Side-chain recognition between a nanobody and a DUF1330 protein

The surface covered by the nanobody lay on a DUF1330 domain-containing protein from Alphaproteobacteria. It took in several strands, their adjoining loops and one side of a helix, and it offered acidic side chains, exposed backbone and a nonpolar patch bordered by basic residues.

The target sequence was: MAAYIIAQIDVTDLEGYKKYASQTVAIAESFGGKCLVKAGASEQIEGAGPDRHVVIEMPDVATAKAFYNSDVYRAILPIALKNSNRDLVIVEGV

The starting nanobody sequence was: EVQLVESGGGLVQPGGSLRLSCAASGFTISSKISIGWVRRAPGKGEELVAKLPLRSGRQYYADSVKGRFTISADISKNTAYLQMNSLRVEDTAVYYCARYEPLDNSWHYIIIWGQGTLVTVSS

Co-folded model of the target and the binder:
Amino acid sequence: MAAYIIAQIDVTDLEGYKKYASQTVAIAESFGGKCLVKAGASEQIEGAGPDRHVVIEMPDVATAKAFYNSDVYRAILPIALKNSNRDLVIVEGV
Amino acid sequence: EVQLVESGGGLVQPGGSLRLSCAASGFTISSKISIGWVRRAPGKGEELVAKLPLRSGRQYYADSVKGRFTISADISKNTAYLQMNSLRVEDTAVYYCARYEPLDNSWHYIIIWGQGTLVTVSS
């Protein structure tokens, strides 16, 4: 079953955040991931939420967790946390 | 003409409170933008103190002001606010309101600045 990493992001310092964001797709691809959405234009239809979205398709939930917990990703994760307020989930596909 | 006009600055003793206002004209405060407060102290660079993305409502604060300052907006009055409590001498600065409008899938922002309001904290 494919898994999806879904992030919703309010960027607080854009130049800082770019240092993280410029590296993420390559790292995800090294785990067999595929970036489906990266900051695409969006419209808020219901409720309230951030204006930046990322969706990465991963081979399965275990691989998505391995990516998130990997040394290479954990090395850049602090840059994201310092420069944004974000929510990130791993969701199993159909 | 797009404008931001700050008010509410002044002289206050340490431990005191002030509320800054940022009145917008020439545009409507809406979910398409963020409002921020940036301060510049004498001899120091700019510091983003607080930011409110209107779409999410999820407030950001610099570590130096967390727990003491609160950013808010009243859309019906087209005005944003910075409530500053437990003021310290180190909070002395000119405070600027800023509007952040995202461009290029949020890869760039257009920023409009107000003229600033002086806050002086001294005994």

All structures and binding outcomes described here were computed, not measured. Residues are numbered sequentially along each chain, without an antibody numbering scheme.

In the starting model, the binder's CDR2 loop placed P53 and S56 against target D10, and Y60 against target T12. Binder R58 formed salt bridges with target D10 and D87, while binder R55 hydrogen-bonded to target S42 and Q44. From CDR3, W107 reached K18 and A21 on the target helix. Each variant was made from, and compared with, the best design up to that point, called the baseline.

The variant carrying Y109E was predicted to outperform the baseline. The CDR3 tyrosine had only grazed target V11 and L14, whereas glutamate packed against L14. Nearby, binder W107 gained packing with target V11 and Y17 while losing a hydrogen bond to K18, and binder N105 formed a backbone hydrogen bond with target A39. Removing a poorly engaged ring may have let the loop settle more favorably. Y109E was carried forward.

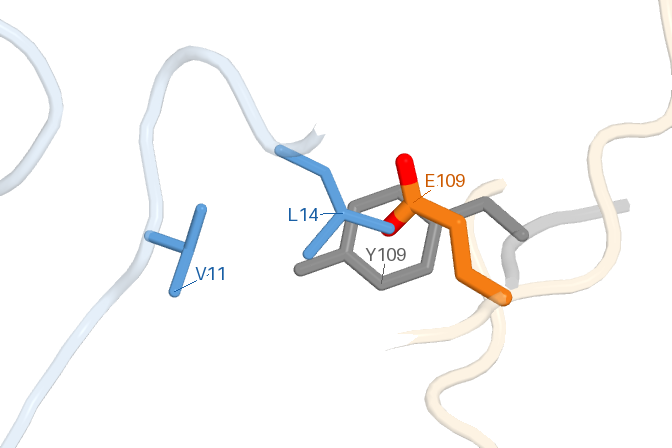
Y109E is shown with target V11 and L14, with the old side chain in gray, the new one in orange and target residues in blue. The close-ups each come from a single predicted structure, whose polar contacts are dashed; the text follows the consensus of the predictions, so the two can differ.

With D104N, predicted affinity held about level. Aspartate and asparagine are similar in shape, and both rested against target A41, suggesting that this CDR3 contact did not need a negative charge. The baseline kept D104.

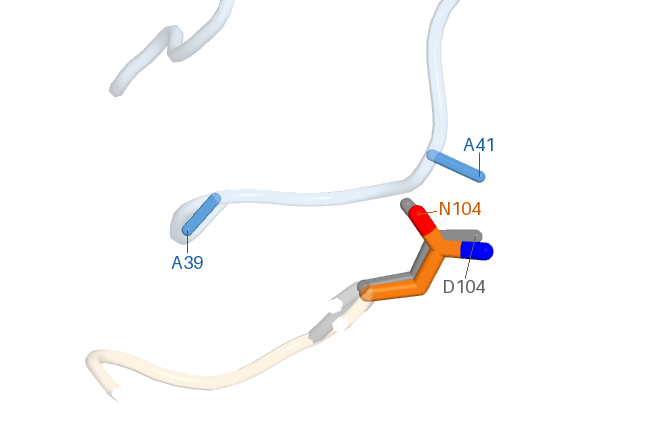
D104N is shown with target A39 and A41.

The computed effect of W107M on binding was roughly neutral. Tryptophan had spread across target V11, L14, Y17, K18, A21, A39, R52 and V54. Methionine packed only against K18 and A21, and its backbone hydrogen-bonded to K18. New contacts between binder K51 and target T12 may have compensated, but the contacts did not fully explain why so much packing could be spared. W107 stayed.

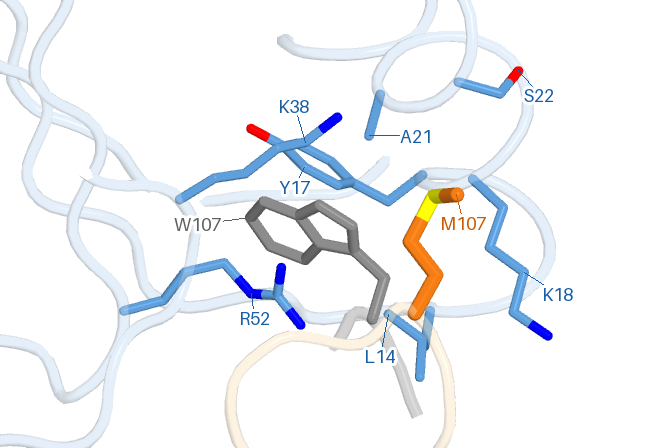
W107M is shown with target L14, Y17, K18, A21, S22, K38 and R52.

S56T appeared to impair modelled binding severely. Like serine, threonine hydrogen-bonded to target D10 and lay against G49 and P50, but the backbone-to-backbone hydrogen bond with G49 disappeared. Binder R55 and S106 also lost hydrogen bonds to target S42 and R52, respectively. Threonine branches close to the main chain, and its extra methyl group probably disturbed a close fit between CDR2 and the target loop. The swap was dropped.

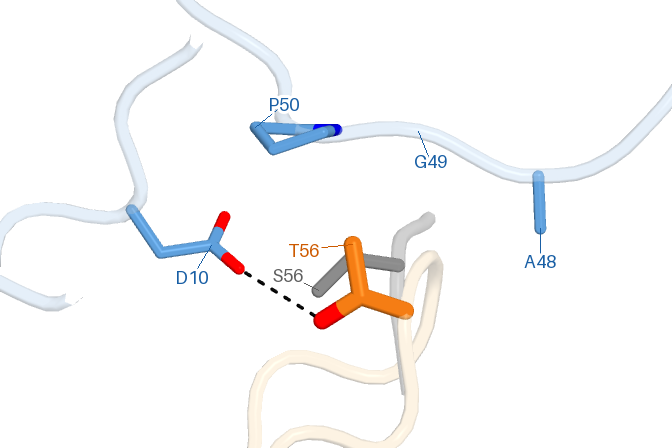
S56T is shown with target D10, A48, G49 and P50.

The binder bearing N105D surpassed the baseline in predicted binding. Asparagine had made a backbone hydrogen bond with target A39, yet aspartate kept no persistent contact. Elsewhere, binder K51 and W107 gained hydrogen bonds to target T12 and K18, respectively, while W107 lost packing with target V11 and L14. This mixed exchange gave no clear reason for the improvement. N105D joined Y109E in the baseline.

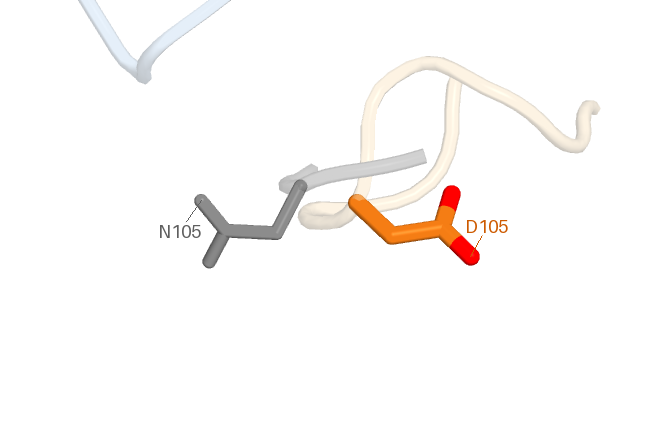
N105D is shown with the old binder laid onto the new pose and no target residue close enough to be drawn.

As a result of L103I+H108D+E109D, predicted affinity increased. Binder H108 had only brushed target L14 and K18, whereas D108 formed a salt bridge with K18 and hydrogen-bonded through its backbone to target R52, though it lay near the like charge of target E15. Binder D109 kept the packing on target L14 and added a salt bridge with R52. At position 103, leucine had made no lasting contact, and isoleucine just reached target R52. Pairing acids with the target's basic residues was a plausible source of the gain, although no swap was isolated. All three entered the baseline.

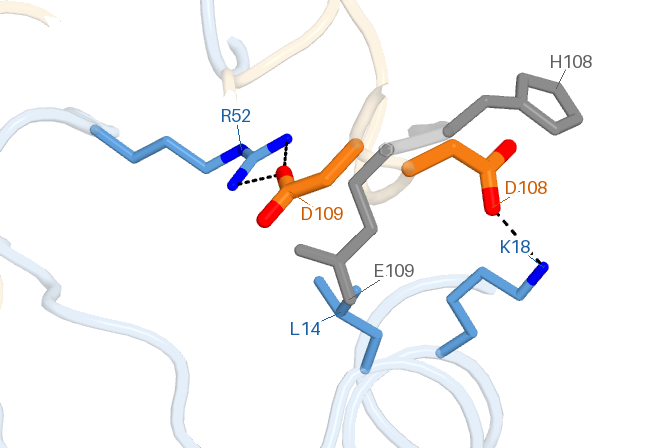
H108D and E109D are shown with target L14, K18 and R52.

The effect of I103K on predicted binding was negative. Both side chains made only glancing contact with target R52, and binder P102 gained packing there, so lost contacts did not explain the decline. A positive charge near that arginine may have weakened the attraction of the acidic CDR3. Isoleucine was retained.

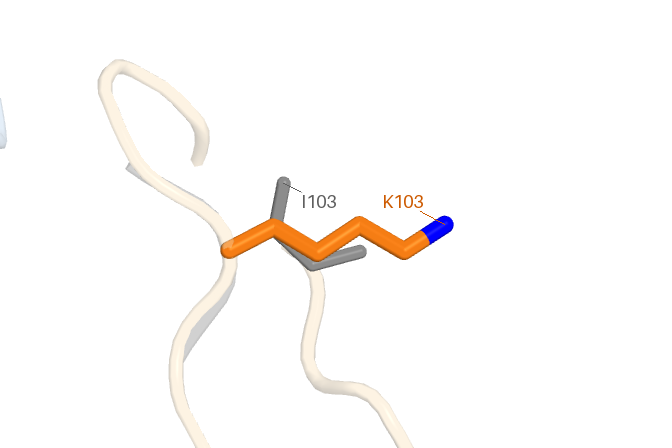
I103K is shown with no target residue near enough to be drawn.

R55S+S56R+S106G appeared to weaken computed binding greatly. In the baseline, binder R55 hydrogen-bonded to target S42, S56 to target D10 and G49, and the S106 backbone to target R52. The variant could not be placed reliably, so its contacts were unknown. Arginine at a site where even threonine had fared badly was a likely liability, but the other swaps could have contributed. None was kept.

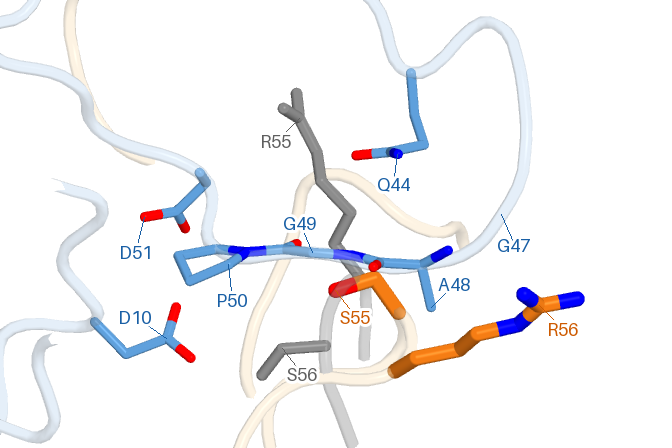
S56R and R55S are shown on the earlier design's pose with target D10, Q44, G47, A48, G49, P50 and D51.

The variant with R58T fell far below the baseline in predicted binding. This CDR2 arginine had bridged target D10 and D87, and had both packed against N85 and hydrogen-bonded to its backbone. With threonine, no dependable pose emerged. A short, neutral side chain presumably lacked both the reach and the charge to engage this acidic patch. R58 stayed.

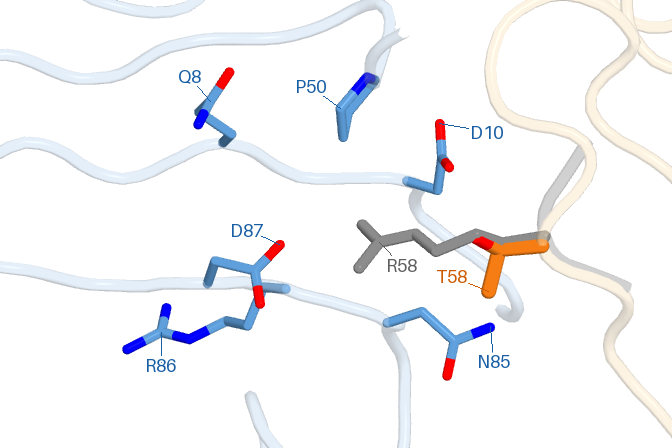
R58T is shown on the earlier design's pose with target Q8, D10, P50, N85, R86 and D87.

With Q59T+P102F+I103D, expected affinity dropped sharply. Binder position 59, in CDR2, remained at the fringe of target N85, and position 103 lost its slight contact with target R52. Proline had rested on target D51, whereas phenylalanine lay against L14, A39 and R52. Despite some new contacts nearby, binder D105 and S106 lost their backbone hydrogen bonds to target A39 and R52. CDR3 seemed to have shifted unfavorably, though no single swap could be blamed. The baseline was unchanged.

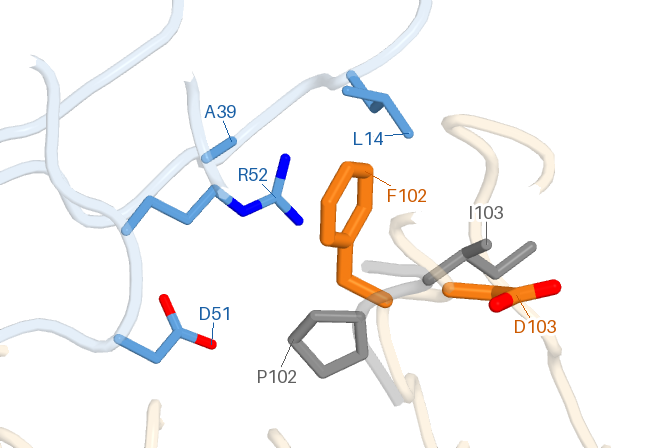
P102F and I103D are shown with target L14, A39, D51 and R52.

The modelled effect of R55K+D104N+D105G on binding was strongly negative. Lysine exchanged arginine's hydrogen bonds to target S42 for bonds to Q44 and P50 and a salt bridge with D51. Binder N104 stayed on target A41 and reached the S42 backbone, but G105 lost the backbone bond to target A39. Binder R58 also lost its salt bridge with target D10 and its hydrogen bond to N85. Because D104N had been neutral in an earlier baseline, the other two swaps were the likelier causes. The set was discarded.

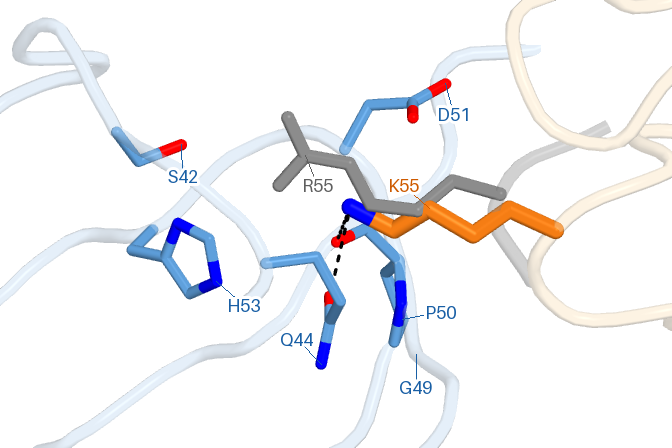
R55K is shown with target S42, Q44, G49, P50, D51 and H53.

D109Y, which restored the starting residue, appeared to impair predicted binding. Tyrosine packed against target V11, L14 and R52, but could not replace aspartate's salt bridge with R52. Together with Y109E, this suggested that an acid suited the position better than an aromatic ring, even one touching more of the target. D109 was retained.

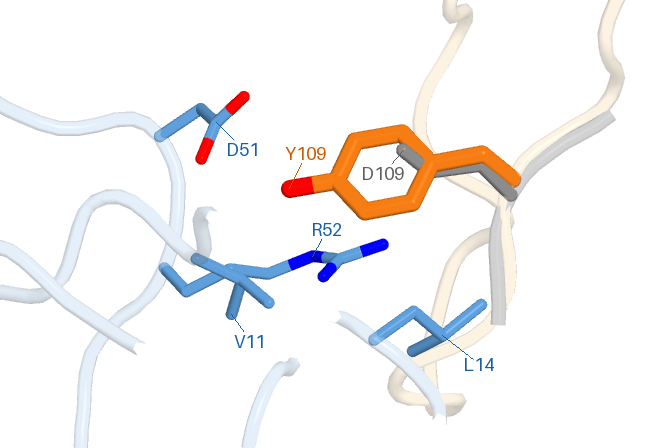
D109Y is shown with target V11, L14, D51 and R52.

The binder carrying P53G+D104S+S106I was predicted to underperform the baseline by a wide margin. Binder P53 had packed against target D10, D104 had lain on target A41, and the S106 backbone had bonded to target R52. The new complex was too uncertain to interpret. Glycine might have loosened CDR2, or isoleucine might have crowded CDR3, but these effects could not be separated. The baseline stood.

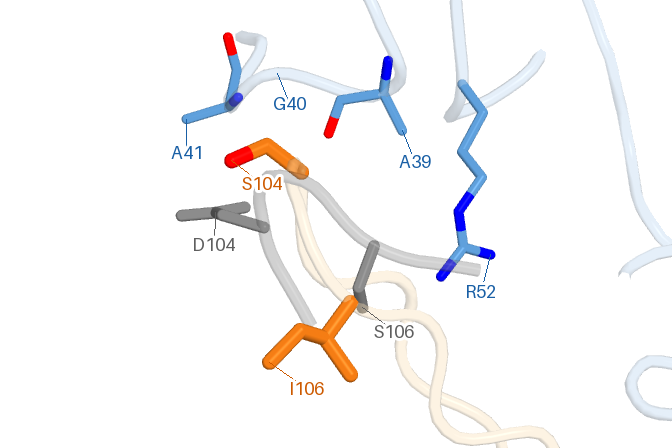
D104S and S106I are shown on the earlier design's pose with target A39, G40, A41 and R52.

As a result of R58F+W107E+D109W, computed affinity decreased steeply, and no reliable binding arrangement was found. The swaps removed the charges that had paired with target D10, D87 and R52, and put a carboxylate where tryptophan had covered nonpolar target residues such as I9, V11 and V54. Substitutions at binder positions 58 and 109 had already been costly alone, so the contribution of W107E remained unknown. None was carried forward.

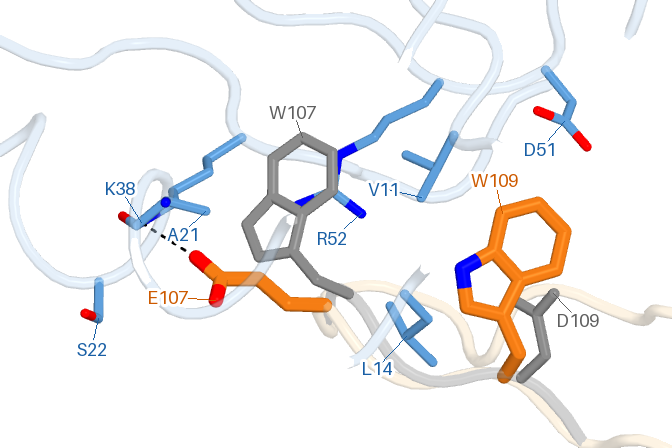
W107E and D109W are shown with target V11, L14, A21, S22, K38, D51 and R52.

The predicted effect of Y100L+P102E+S106D on binding was heavily negative. In the baseline CDR3, Y100 had skimmed target L14, P102 had rested on target D51, and the S106 backbone had bonded to target R52. The variant gave no trustworthy pose. Glutamate could have been repelled by target D51, and the loss of tyrosine and proline could have altered the loop's shape, but both ideas remained conjecture. The swaps were set aside.

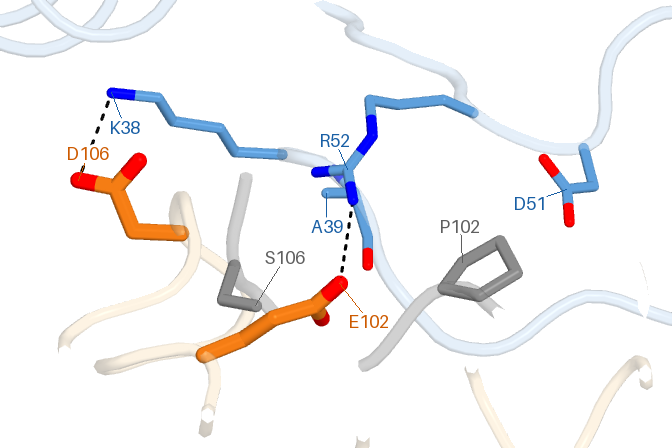
S106D and P102E are shown with target K38, A39, D51 and R52.

S56Y appeared to do great harm to modelled binding. Tyrosine lay against target A48, G49 and P50 but lost serine's hydrogen bonds to D10 and G49. The disruption spread along CDR2, where R55 lost a hydrogen bond to target S42, and R58 lost its salt bridge with target D10 and its hydrogen bond to N85. As with threonine, the site seemed to have little room for added bulk. Serine stayed.

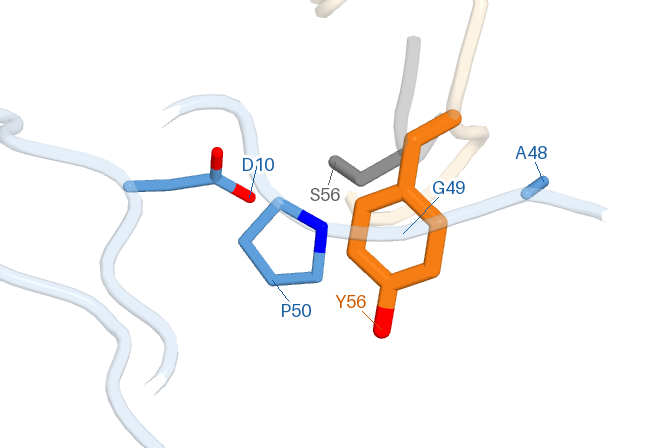
S56Y is shown with target A48, G49 and P50.

The variant bearing K51L trailed far behind the baseline in predicted binding. This CDR2 lysine had hydrogen-bonded to the backbone of target V11, which a leucine side chain cannot do. The variant could not be positioned with confidence, leaving it unclear whether the missing bond or a wider change in the loop was responsible. K51 was kept.

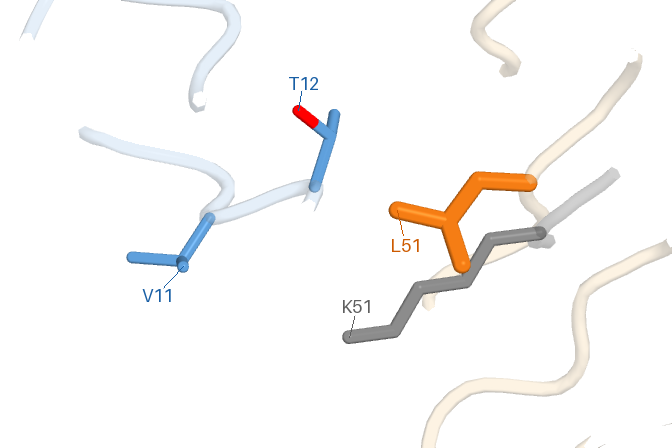
K51L is shown with target V11 and T12.

With S106D alone, predicted affinity decreased. Aspartate preserved serine's backbone hydrogen bond to target R52, so the contacts did not account for the loss. One possibility was that another carboxylate in an already acidic loop brought repulsion without gaining a salt bridge. The baseline retained S106.

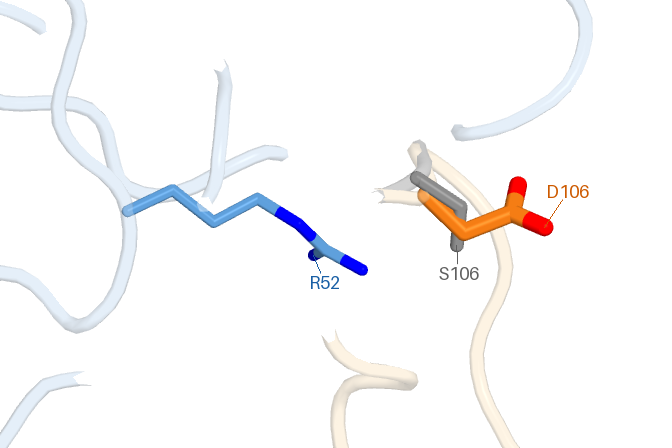
S106D is shown with target R52.

The computed effect of P102N on binding was strongly negative. Proline had simply packed against target D51, whereas asparagine touched both D51 and R52 and hydrogen-bonded to each. However, binder S106 lost its backbone bond to target R52, W107 exchanged packing on target I9 for L14, and framework residue L48 left target T12. Proline's rigidity may have held CDR3 in a shape worth more than the added bonds. The swap was not adopted.

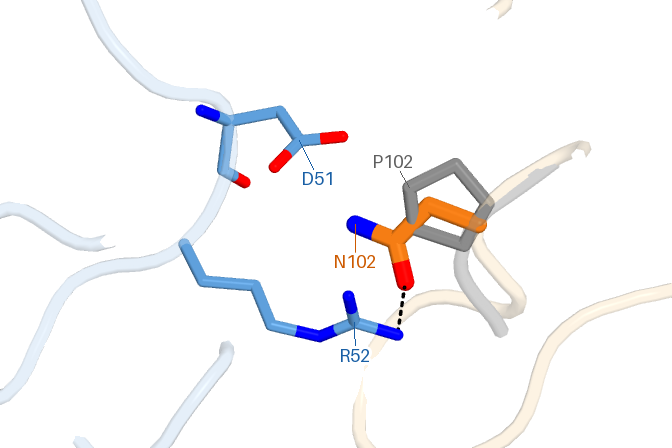
P102N is shown with target D51 and R52.

The best design overall differed from the start by L103I+N105D+H108D+Y109D, all in CDR3. It was predicted to bind far better than the starting nanobody, and its interface was modelled with confidence.

Its sequence was: EVQLVESGGGLVQPGGSLRLSCAASGFTISSKISIGWVRRAPGKGEELVAKLPLRSGRQYYADSVKGRFTISADISKNTAYLQMNSLRVEDTAVYYCARYEPIDDSWDDIIIWGQGTLVTVSS

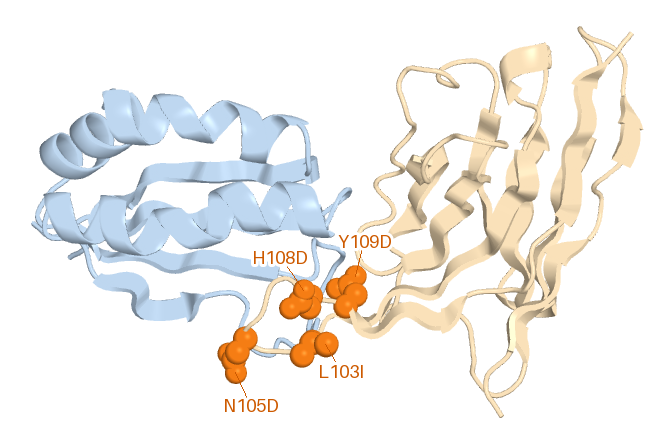
The whole final complex is shown with the target in pale blue, the binder in pale orange and the side chains that differ from the start as orange spheres.

Against this target, the predictions favored a closely fitted, polar CDR2. Binder position 58 called for a long, positive side chain spanning target D10 and D87, position 56 for a small serine beside target D10 and G49, and position 51 for a lysine reaching the target backbone. Binder P53 and R55 supported this arrangement, although they were changed only alongside other residues.

In CDR3, the predictions favored proline at 102, serine at 106 and selectively placed acids: D108 facing target K18, D109 facing target R52, and D105, whose benefit was unexplained. The evidence for D108 came only from a combined variant. Binder W107 covered the nonpolar patch, though methionine served about as well in an earlier baseline, as did asparagine at 104. The changes to avoid were added bulk at 56, loss of the basic side chains at 51 or 58, lysine at 103, aspartate at 106, an aromatic ring at 109 and replacement of the proline at 102. Extra local contacts did not improve predicted binding when they came at the expense of the salt bridges or of the backbone hydrogen bonds made by binder S56 and S106.